Reading a nanobody interface, swap by swap

The target, a polymerase beta nucleotidyltransferase domain-containing protein from Hyphomicrobiales: MDPELLIWFPRIAEWARSVPQIKEVWVFGSRARGNHRPDSDLDVAVVMADGDEGQRLGNWFALAKNWETELSMLISVRVDLDIGDADIATSVVAPALAREGICVFRRTME

The starting nanobody: QVQLVESGGGLVQAGGSLRLSCAASRRDIHLDFVAWFRQAPGKEREFVAKIIRSSASTTYGDSVKGRFTISRDNAEYLVYLQMDSLKPEDTAVYYCAAVHDKARRRPGEGSHYWGQGTQVTVSS

The predicted pose of the binder on its target:
Amino acid sequence: MDPELLIWFPRIAEWARSVPQIKEVWVFGSRARGNHRPDSDLDVAVVMADGDEGQRLGNWFALAKNWETELSMLISVRVDLDIGDADIATSVVAPALAREGICVFRRTME
Amino acid sequence: QVQLVESGGGLVQAGGSLRLSCAASRRDIHLDFVAWFRQAPGKEREFVAKIIRSSASTTYGDSVKGRFTISRDNAEYLVYLQMDSLKPEDTAVYYCAAVHDKARRRPGEGSHYWGQGTQVTVSS
Repeated sequence: MDPELLIWFPRIAEWARSVPQIKEVWVFGSRARGNHRPDSDLDVAVVMADGDEGQRLGNWFALAKNWETELSMLISVRVDLDIGDADIATSVVAPALAREGICVFRRTME
Repeated sequence: QVQLVESGGGLVQAGGSLRLSCAASRRDIHLDFVAWFRQAPGKEREFVAKIIRSSASTTYGDSVKGRFTISRDNAEYLVYLQMDSLKPEDTAVYYCAAVHDKARRRPGEGSHYWGQGTQVTVSS
């Protein structure tokens, strides 16, 4: 595992724990595969907590830009944030999570 | 950078129709899906409709099913929201939002976009 990820994952998990709208956080992409450039973005996917598709999607769009900024500042690298919910996630993100995704946070209650 | 621009809002009487449009500011942007949301003063933002580019599959919020239709044009750069049988409770600012097709996203391009909104007012 890339040494930067070992430093970043505990910080991301602590951040996610404080955000009730988040069920899971995953890292994927070149940094998860280990073939990234030093200046590569960190690809992060968020699985949204409770609600139907519309509620989860609406919360995602309302919060994602702020979350992307907060995460980028937290680890001092640009974070590229995507929705990871299986019923919403894009045709690229869902297979990438299955192939190479690393679960950083999973909310254990309900 | 890339922005979504809504148009077609305005004032209409109850029972009337409006057609909203959503366009990306650049035509070389490939979107995975586009969604419409609305927000009335003092209320939470509400999901209205979503269309997936690849399948043309649509999803609607319960309050608009059977009255609203989301569609895309042949050029893939415009998404429409046809709003029929409008009611005063449809009064809101309507926003389009979209997720970029990650397979076609260039380095440094954003993953998702919002529009600035267009006002729809339905009078009795």

The target's site includes a helical face bearing Glu53, Leu57, Trp60 and Phe61, strands carrying Asp43, Asp80 and Asp82, and a loop from Asp87 to Val92. Numbering runs sequentially along each chain, not by an antibody scheme. Every structure and binding outcome here is a computed prediction, not a measurement. Each mutant alters the binder and is compared with the baseline, the best design so far.

1. Q: Phe33 in CDR1 packs against target Leu57, Phe61 and Ile88, while Arg105 in CDR3 forms salt bridges with target Asp80 and Asp82. What follows from Phe33 to Gly with Arg105 to Ile? A: The pair is predicted to diminish binding sharply. No reliable complex emerges. Losing either the hydrophobic ring or the positive charge could be responsible.

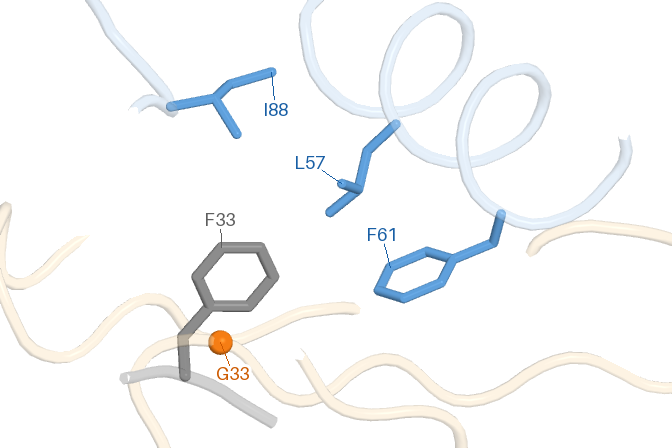
Phe33 to Gly beside Leu57, Phe61 and Ile88, with the old side chain gray, the new orange and target residues blue. Dashes in these pictures mark polar contacts in a single prediction; the description keeps to bonds found in a majority of the models.

2. Q: In CDR3, Ala98 grazes target Phe61 and Ser111 hydrogen-bonds to the target's Leu81 backbone. How do Ala98 to Ile and Ser111 to Tyr fare? A: Predicted binding is greatly diminished. The binder's placement becomes uncertain, so added bulk is only a guess at the cause.

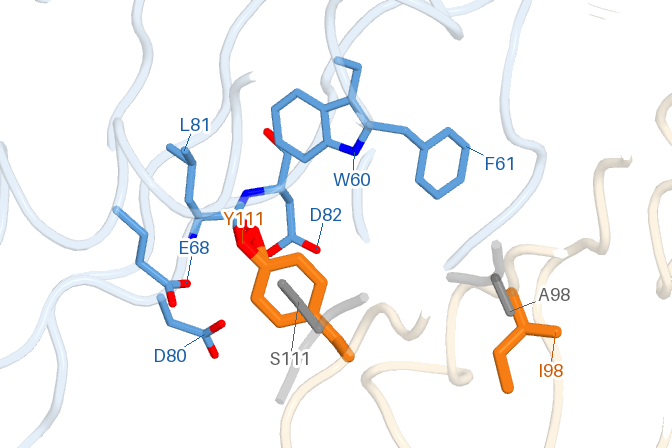
Ser111 to Tyr and Ala98 to Ile, with target Trp60, Phe61, Glu68 and Asp80 to Asp82.

3. Q: What if Ala98 to Ile, at the edge of target Phe61, accompanies Phe33 to Tyr on the hydrophobic patch? A: This is predicted to diminish binding. Tyr33 hydrogen-bonds to target Glu53 and keeps Leu57 and Ile88 but leaves Phe61, which Ile98 only brushes. A polar tip may suit this greasy spot poorly.

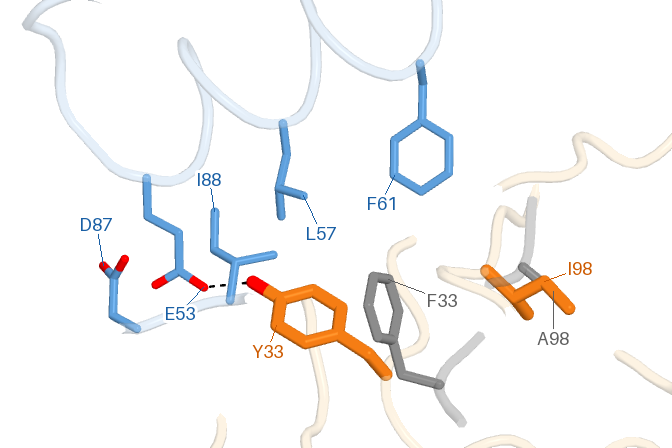
Phe33 to Tyr and Ala98 to Ile, with target Glu53, Leu57, Phe61 and Ile88.

4. Q: Thr59 in CDR2 skims target Glu53, and Ala97 in CDR3 packs on target Phe61. What do Thr59 to Lys and Ala97 to Tyr do? A: They are predicted to diminish binding. Lys59 gains a salt bridge to Glu53 and Tyr97 reaches target Trp60, but binder Phe33 and Val99 lose Phe61, and binder Arg105 loses Asp82. The large ring may displace its neighbours.

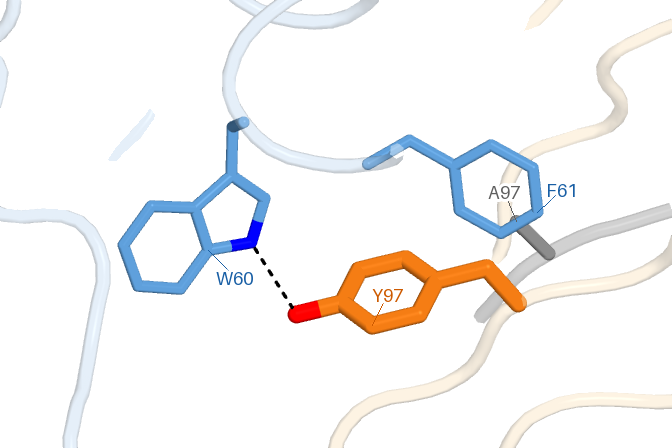
Ala97 to Tyr beside target Trp60 and Phe61.

5. Q: Asp32 in CDR1 rests on target Thr90, and Gly110 in CDR3 has no lasting partner. What about Asp32 to Glu with Gly110 to Pro? A: The swaps are predicted to boost binding, and both enter the baseline. Glu32 keeps Thr90 and adds hydrogen bonds to target Ser91, including its backbone, probably through its longer reach. Pro110 makes no steady contact, though it could help by stiffening CDR3.

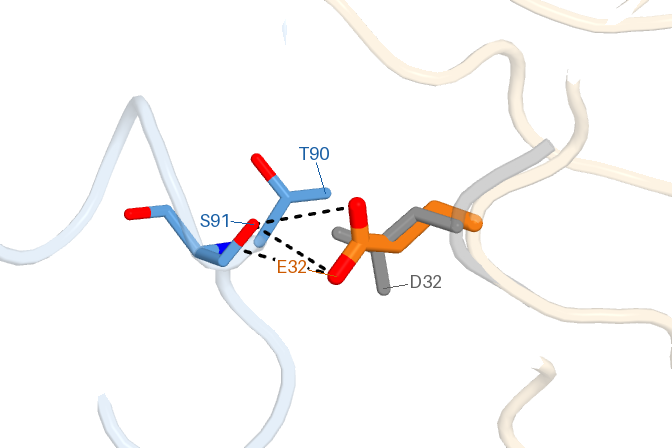
Asp32 to Glu beside target Thr90 and Ser91.

6. Q: Glu32 holds target Thr90 and Ser91, and Arg105 pairs with the target's aspartates. What comes of Glu32 to Lys with Arg105 to Leu? A: A steep loss follows, with the pair predicted to diminish binding. The binder docks differently: Lys32 bonds to the target backbone at Ala86 and Ala89, and Leu105 makes only glancing contacts. Reversing one charge and removing another plausibly undoes the original anchoring.

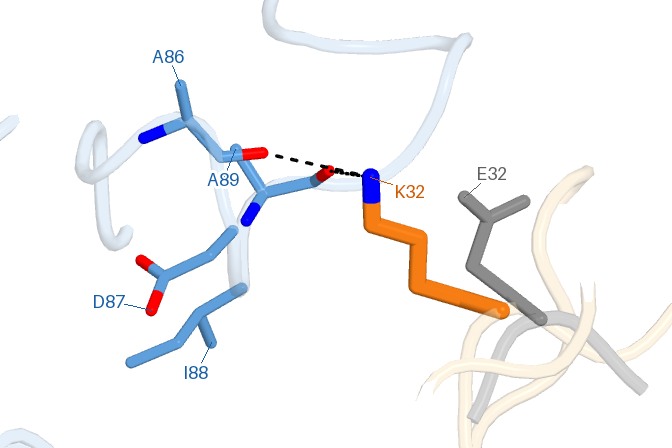
Glu32 to Lys, with the old binder overlaid on the mutant's pose, near target Ala86 to Ala89.

7. Q: His112 in CDR3 lies against target Trp60, Phe61, Ala64 and Lys65. How does His112 to Asp fare alongside Arg105 to His, opposite the target's aspartates? A: Modelled binding is diminished. Asp112 retains only Phe61, and His105 scarcely reaches target Asp80. Lost helix packing and lost salt bridges may both contribute.

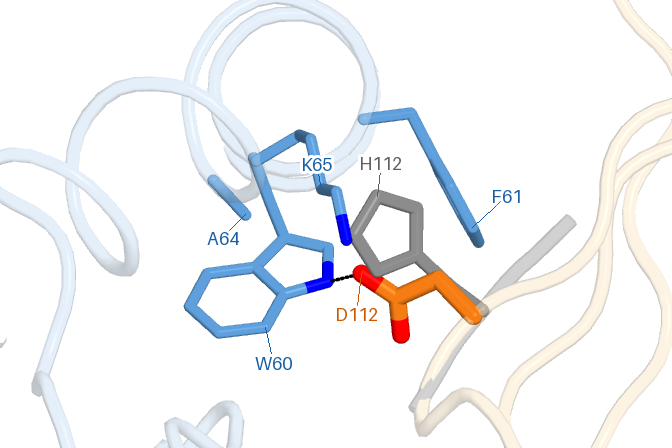
His112 to Asp, with target Trp60, Phe61, Ala64 and Lys65.

8. Q: Leu31 in CDR1, Arg53 and Ser55 in CDR2, and Arg104 in CDR3 have no steady target partners. What happens with Leu31 to Phe, Arg53 to Met, Ser55 to Asp and Arg104 to Tyr? A: The set is predicted to boost binding and is carried forward. None of the new residues settles on the target. Elsewhere, binder Phe33 gains Ile83, Phe47 gains Leu57, Glu32 shifts from Thr90 to Ala89, and Lys102 loses its bridge to Asp82. The benefit seems indirect, and no single swap can claim it.

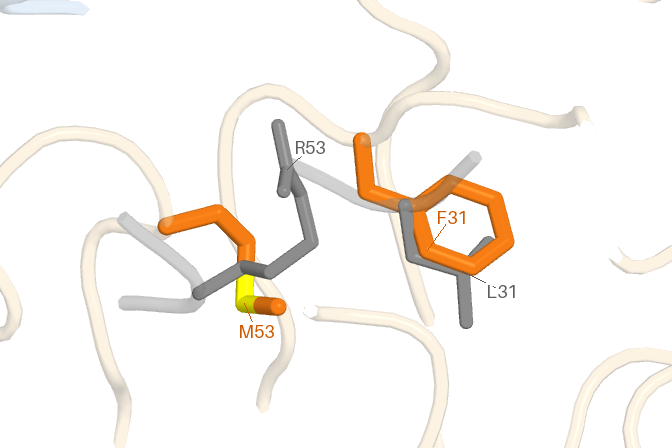
Leu31 to Phe and Arg53 to Met, with no target residue near enough to draw.

9. Q: Ser111 bonds to the target's Leu81 backbone, and Tyr113 in CDR3 brushes target Phe61. What of Ser111 to Gln with Tyr113 to Phe? A: Predicted binding is essentially unchanged, and the baseline stays. Gln111 trades the hydrogen bond for packing on Leu81, while Phe113 has no steady contact. The new packing may offset the lost bond.

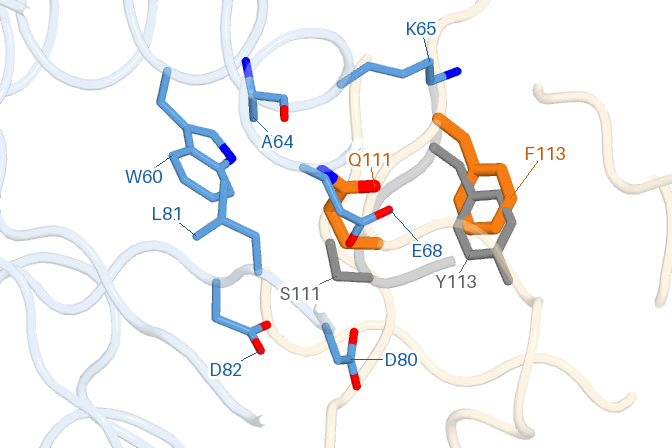
Ser111 to Gln and Tyr113 to Phe, with target residues including Trp60, Ala64 and Leu81.

10. Q: Lys50 in CDR2 bridges to target Glu53 and bonds to the Ile88 backbone. Lys102 in CDR3 bridges to target Asp43 and Asp80 while packing on Phe28 and Val92. What do Lys50 to His and Lys102 to Arg bring? A: They are predicted to diminish binding severely. His50 still hydrogen-bonds to Glu53 but loses the salt bridge and backbone bond. Arg102 adds a bridge to Asp82 yet leaves Phe28. Extra charge pairing apparently cannot repay those losses.

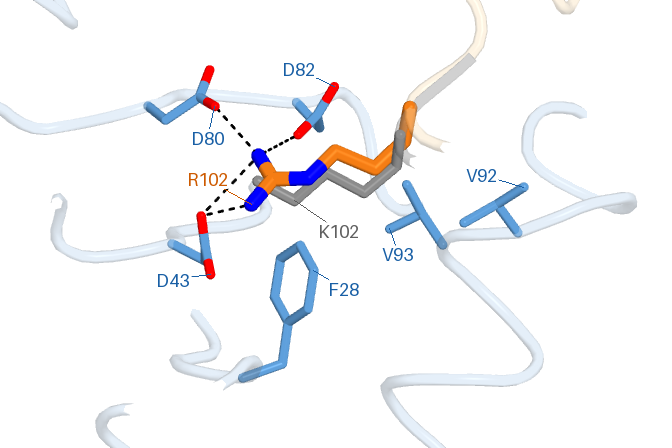
Lys102 to Arg among target Phe28, Asp43, Asp80, Asp82 and Val92.

11. Q: Near Lys50 and its Glu53 and Ile88 partners, binder Ile52 and Ser54 graze the target loop around Ser91; Pro107 in CDR3 grazes target Asp41. How do Lys50 to Arg, Ile52 to Leu, Ser54 to Asp and Pro107 to Tyr fare? A: The combination is predicted to diminish binding. Tyr107 packs on target Asp41 and Arg78, Leu52 stays marginal, and Asp54 has no partner. Arg50 keeps Glu53 but loses the backbone bond, a possible cause.

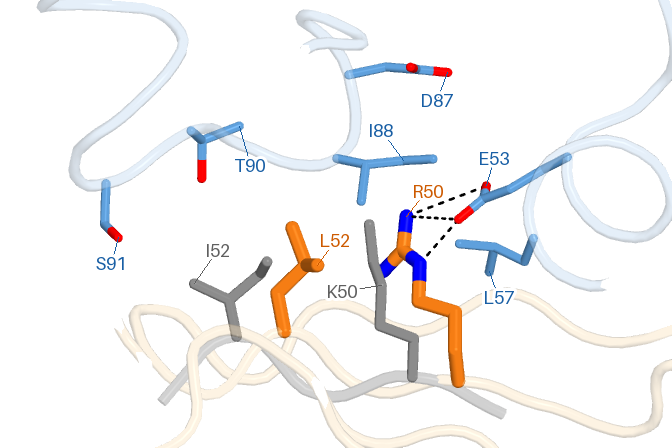
Lys50 to Arg and Ile52 to Leu, with target Glu53, Leu57, Asp87 and Ile88.

12. Q: Lys102 sits between target Phe28 and Val92 and the acidic Asp43 and Asp80, while Tyr113 skims target Phe61. What results from Lys102 to His with Tyr113 to Phe? A: These are predicted to boost binding, and both join the baseline. His102 gives up the salt bridges but packs on Phe28 and hydrogen-bonds to Asp43; binder Glu32 gains the Val93 backbone. Phe113 remains peripheral and appeared in the neutral mutant 9, so a compact polar ring at 102 is the likelier, though unproven, cause.

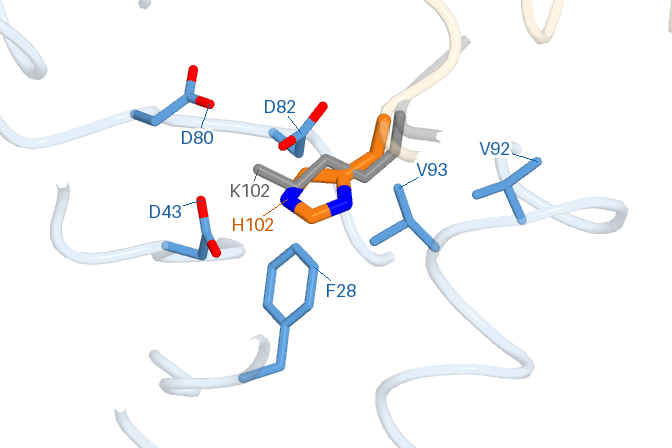
Lys102 to His among target Phe28, Asp43, Asp80, Asp82 and Val92.

13. Q: Lys50 now bonds to the target backbone at Asp87 and Ile88 besides bridging to Glu53. Gly108 in CDR3 grazes target Asp41 and Arg78. What about Lys50 to Arg with Gly108 to Asn? A: Predicted binding is heavily diminished. Arg50 keeps Glu53 but drops the backbone bonds, Asn108 finds no partner, and binder Glu32 loses Val92 and Val93. Lysine's compact tip may fit against this loop better than arginine's broad one.

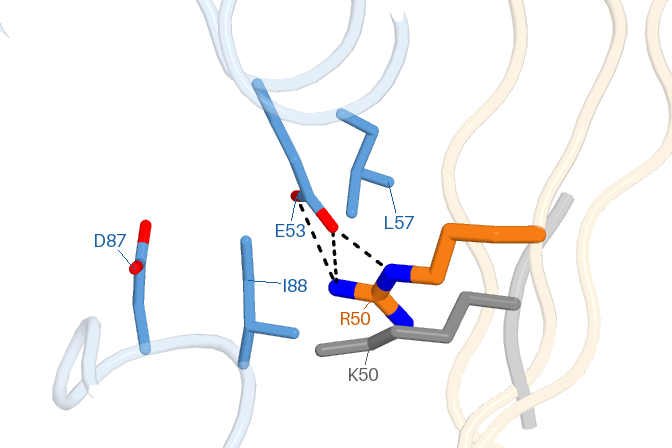
Lys50 to Arg, with target Glu53, Leu57, Asp87 and Ile88.

14. Q: Along CDR3, Gly108 skims target Arg78, Ser111 bonds to Leu81, His112 covers the target helix and Phe113 brushes Phe61. What follows Gly108 to Thr, Ser111 to Arg, His112 to Phe and Phe113 to Thr? A: They are predicted to diminish binding by a wide margin. Arg111 bridges to target Glu68, Asp80 and Asp82, but Phe112 loses Trp60 and Lys65, and neither threonine holds the target. Disturbing the loop perhaps outweighs the new salt bridges.

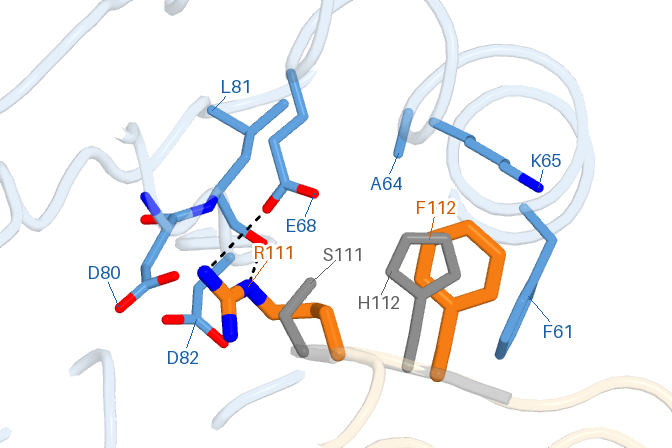
Ser111 to Arg and His112 to Phe, with target Phe61, Ala64, Glu68, Asp80 and Asp82.

15. Q: Thr59 now hydrogen-bonds to target Glu53, His102 holds Phe28 and Asp43, and Ala98 and Pro107 only graze target Phe61 and Arg37, respectively. How do Thr59 to Arg, Ala98 to Phe, His102 to Tyr and Pro107 to Thr fare? A: Computed binding is greatly diminished. Arg59 bridges to Glu53, Tyr102 keeps histidine's partners and adds Val92, and Phe98 and Thr107 stay marginal. Binder Glu32 loses Ala89 and Val93, but the contacts hardly explain so large a fall.

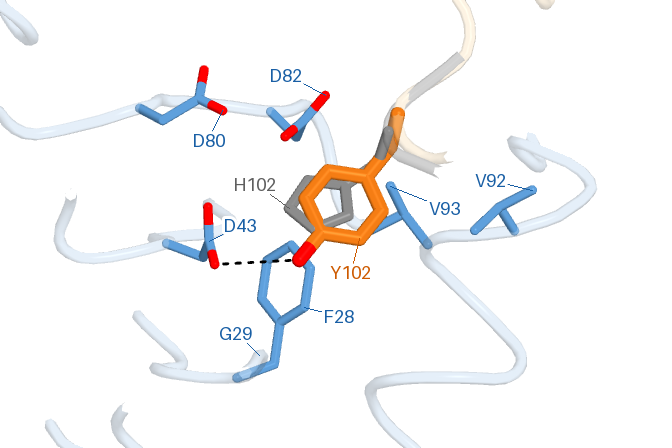
His102 to Tyr, with target Phe28, Asp43, Asp80, Asp82 and Val92.

16. Q: Binder Asp28 in CDR1 has no steady contact, and Ile52 lightly touches target Ile88, Thr90 and Ser91. What do Asp28 to Thr and Ile52 to Lys do? A: The pair is predicted to diminish binding drastically. Neither new residue holds the target, and binder Glu32 slips from Ala89 and Val92 toward Thr90. Peripheral residues may help position it.

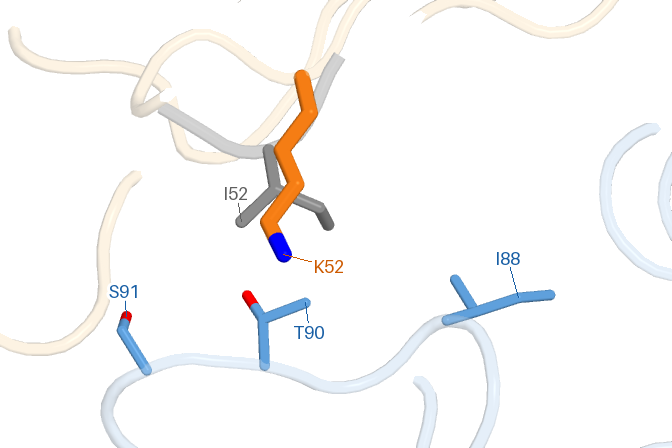
Ile52 to Lys near target Ile88, Thr90 and Ser91.

17. Q: Arg105 bridges to target Asp80 and Asp82, and Phe113 grazes target Phe61. What comes of Arg105 to Lys with Phe113 to Ala? A: Binding is predicted to be much diminished. Lys105 keeps only Asp80 and sits near the like charge of target Arg78. Arginine's forked tip probably spans the aspartates better, although Ala113, still peripheral, may share the blame.

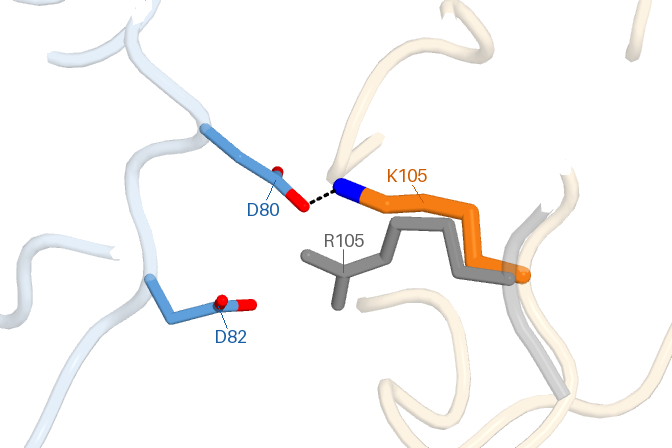
Arg105 to Lys beside target Asp80 and Asp82.

18. Q: Phe33 covers target Leu57, Phe61, Ile83 and Ile88; Ala35 in CDR1 brushes Leu57, Ala97 meets Phe61, and Arg105 holds the aspartates. What about Phe33 to Val, Ala35 to Leu, Ala97 to Trp and Arg105 to Lys? A: Together they are predicted to diminish binding sharply. No dependable pose is found. Shrinking the ring while enlarging both alanines may spoil the hydrophobic fit, but the swaps cannot be separated.

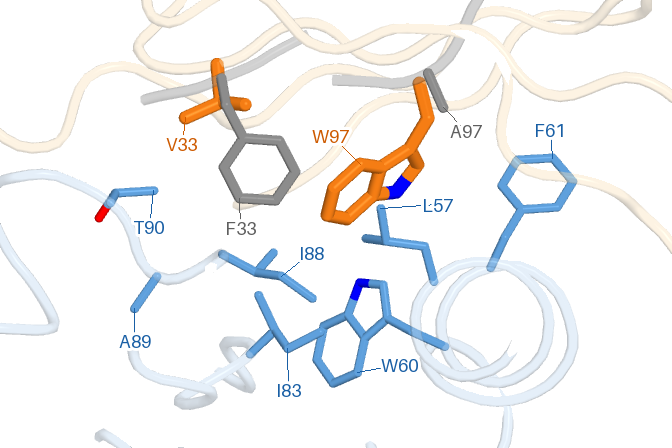
Phe33 to Val and Ala97 to Trp, with target Leu57, Trp60, Phe61, Ile83 and Ile88.

19. Q: Phe33 fills that same patch, and Thr59 both packs on and hydrogen-bonds to target Glu53. How do Phe33 to Tyr and Thr59 to Ser fare? A: They are predicted to diminish binding strongly. Tyr33 keeps the hydrophobic partners, Ser59 keeps the bond without the packing, and binder Glu32 loses Val92 and Val93. The added hydroxyl or the missing methyl may shift the fit.

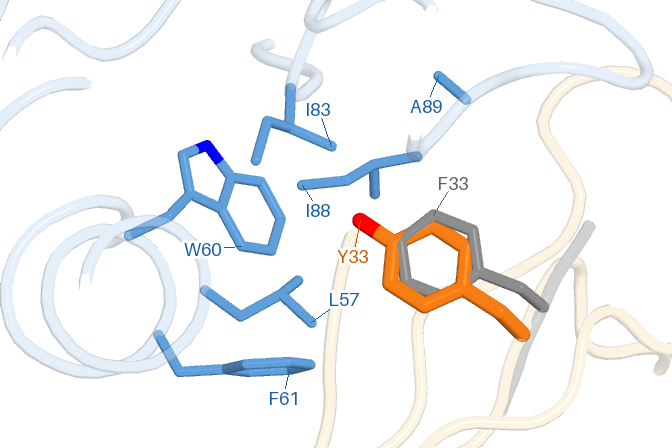
Phe33 to Tyr, with target Leu57, Phe61, Ile83 and Ile88.

The best design overall is mutant 12, which accumulates the swaps of mutants 5, 8 and 12. Its interface is confidently modelled, and it is predicted to bind far better than the start: QVQLVESGGGLVQAGGSLRLSCAASRRDIHFEFVAWFRQAPGKEREFVAKIIMSDASTTYGDSVKGRFTISRDNAEYLVYLQMDSLKPEDTAVYYCAAVHDHAYRRPGEPSHFWGQGTQVTVSS

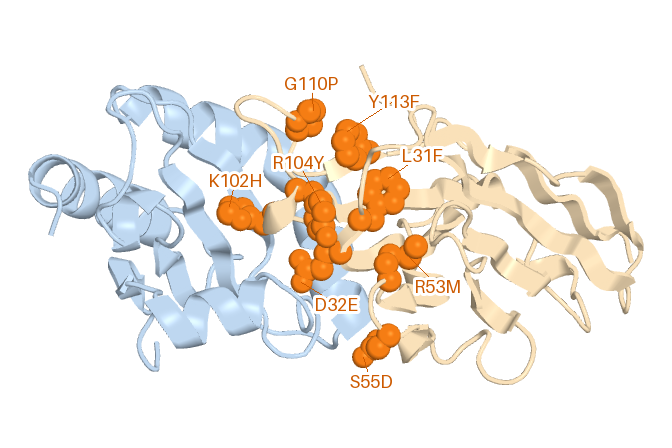
The final complex, with the target pale blue, the binder pale orange and side chains changed from the start as orange spheres.

What does this target want? Since swaps always came in groups, single-position preferences are inferences. The predictions favor a hydrophobic core over target Leu57, Phe61 and Ile88, built from binder Phe33, Val99, a small Ala97 and framework Phe37, Phe47 and Trp114, with His112 along the adjoining helix face.

Around that core, they favor polar groups of the right reach: binder Glu32 for the target backbone from Ser91 to Val93, Lys50 for Glu53 and the Asp87 and Ile88 backbone, and Thr59 beside Glu53. At the acidic strands they favor binder His102 against Phe28 and Asp43, Arg105 across Asp80 and Asp82, and Ser111, or perhaps Gln, at Leu81.

They disfavor shrinking or hydroxylating binder Phe33, enlarging Ala97 or Ala98, and replacing Lys50 or Arg105, even with the same charge. Extra salt bridges do not reliably improve predicted binding, especially when existing packing and backbone hydrogen bonds are lost.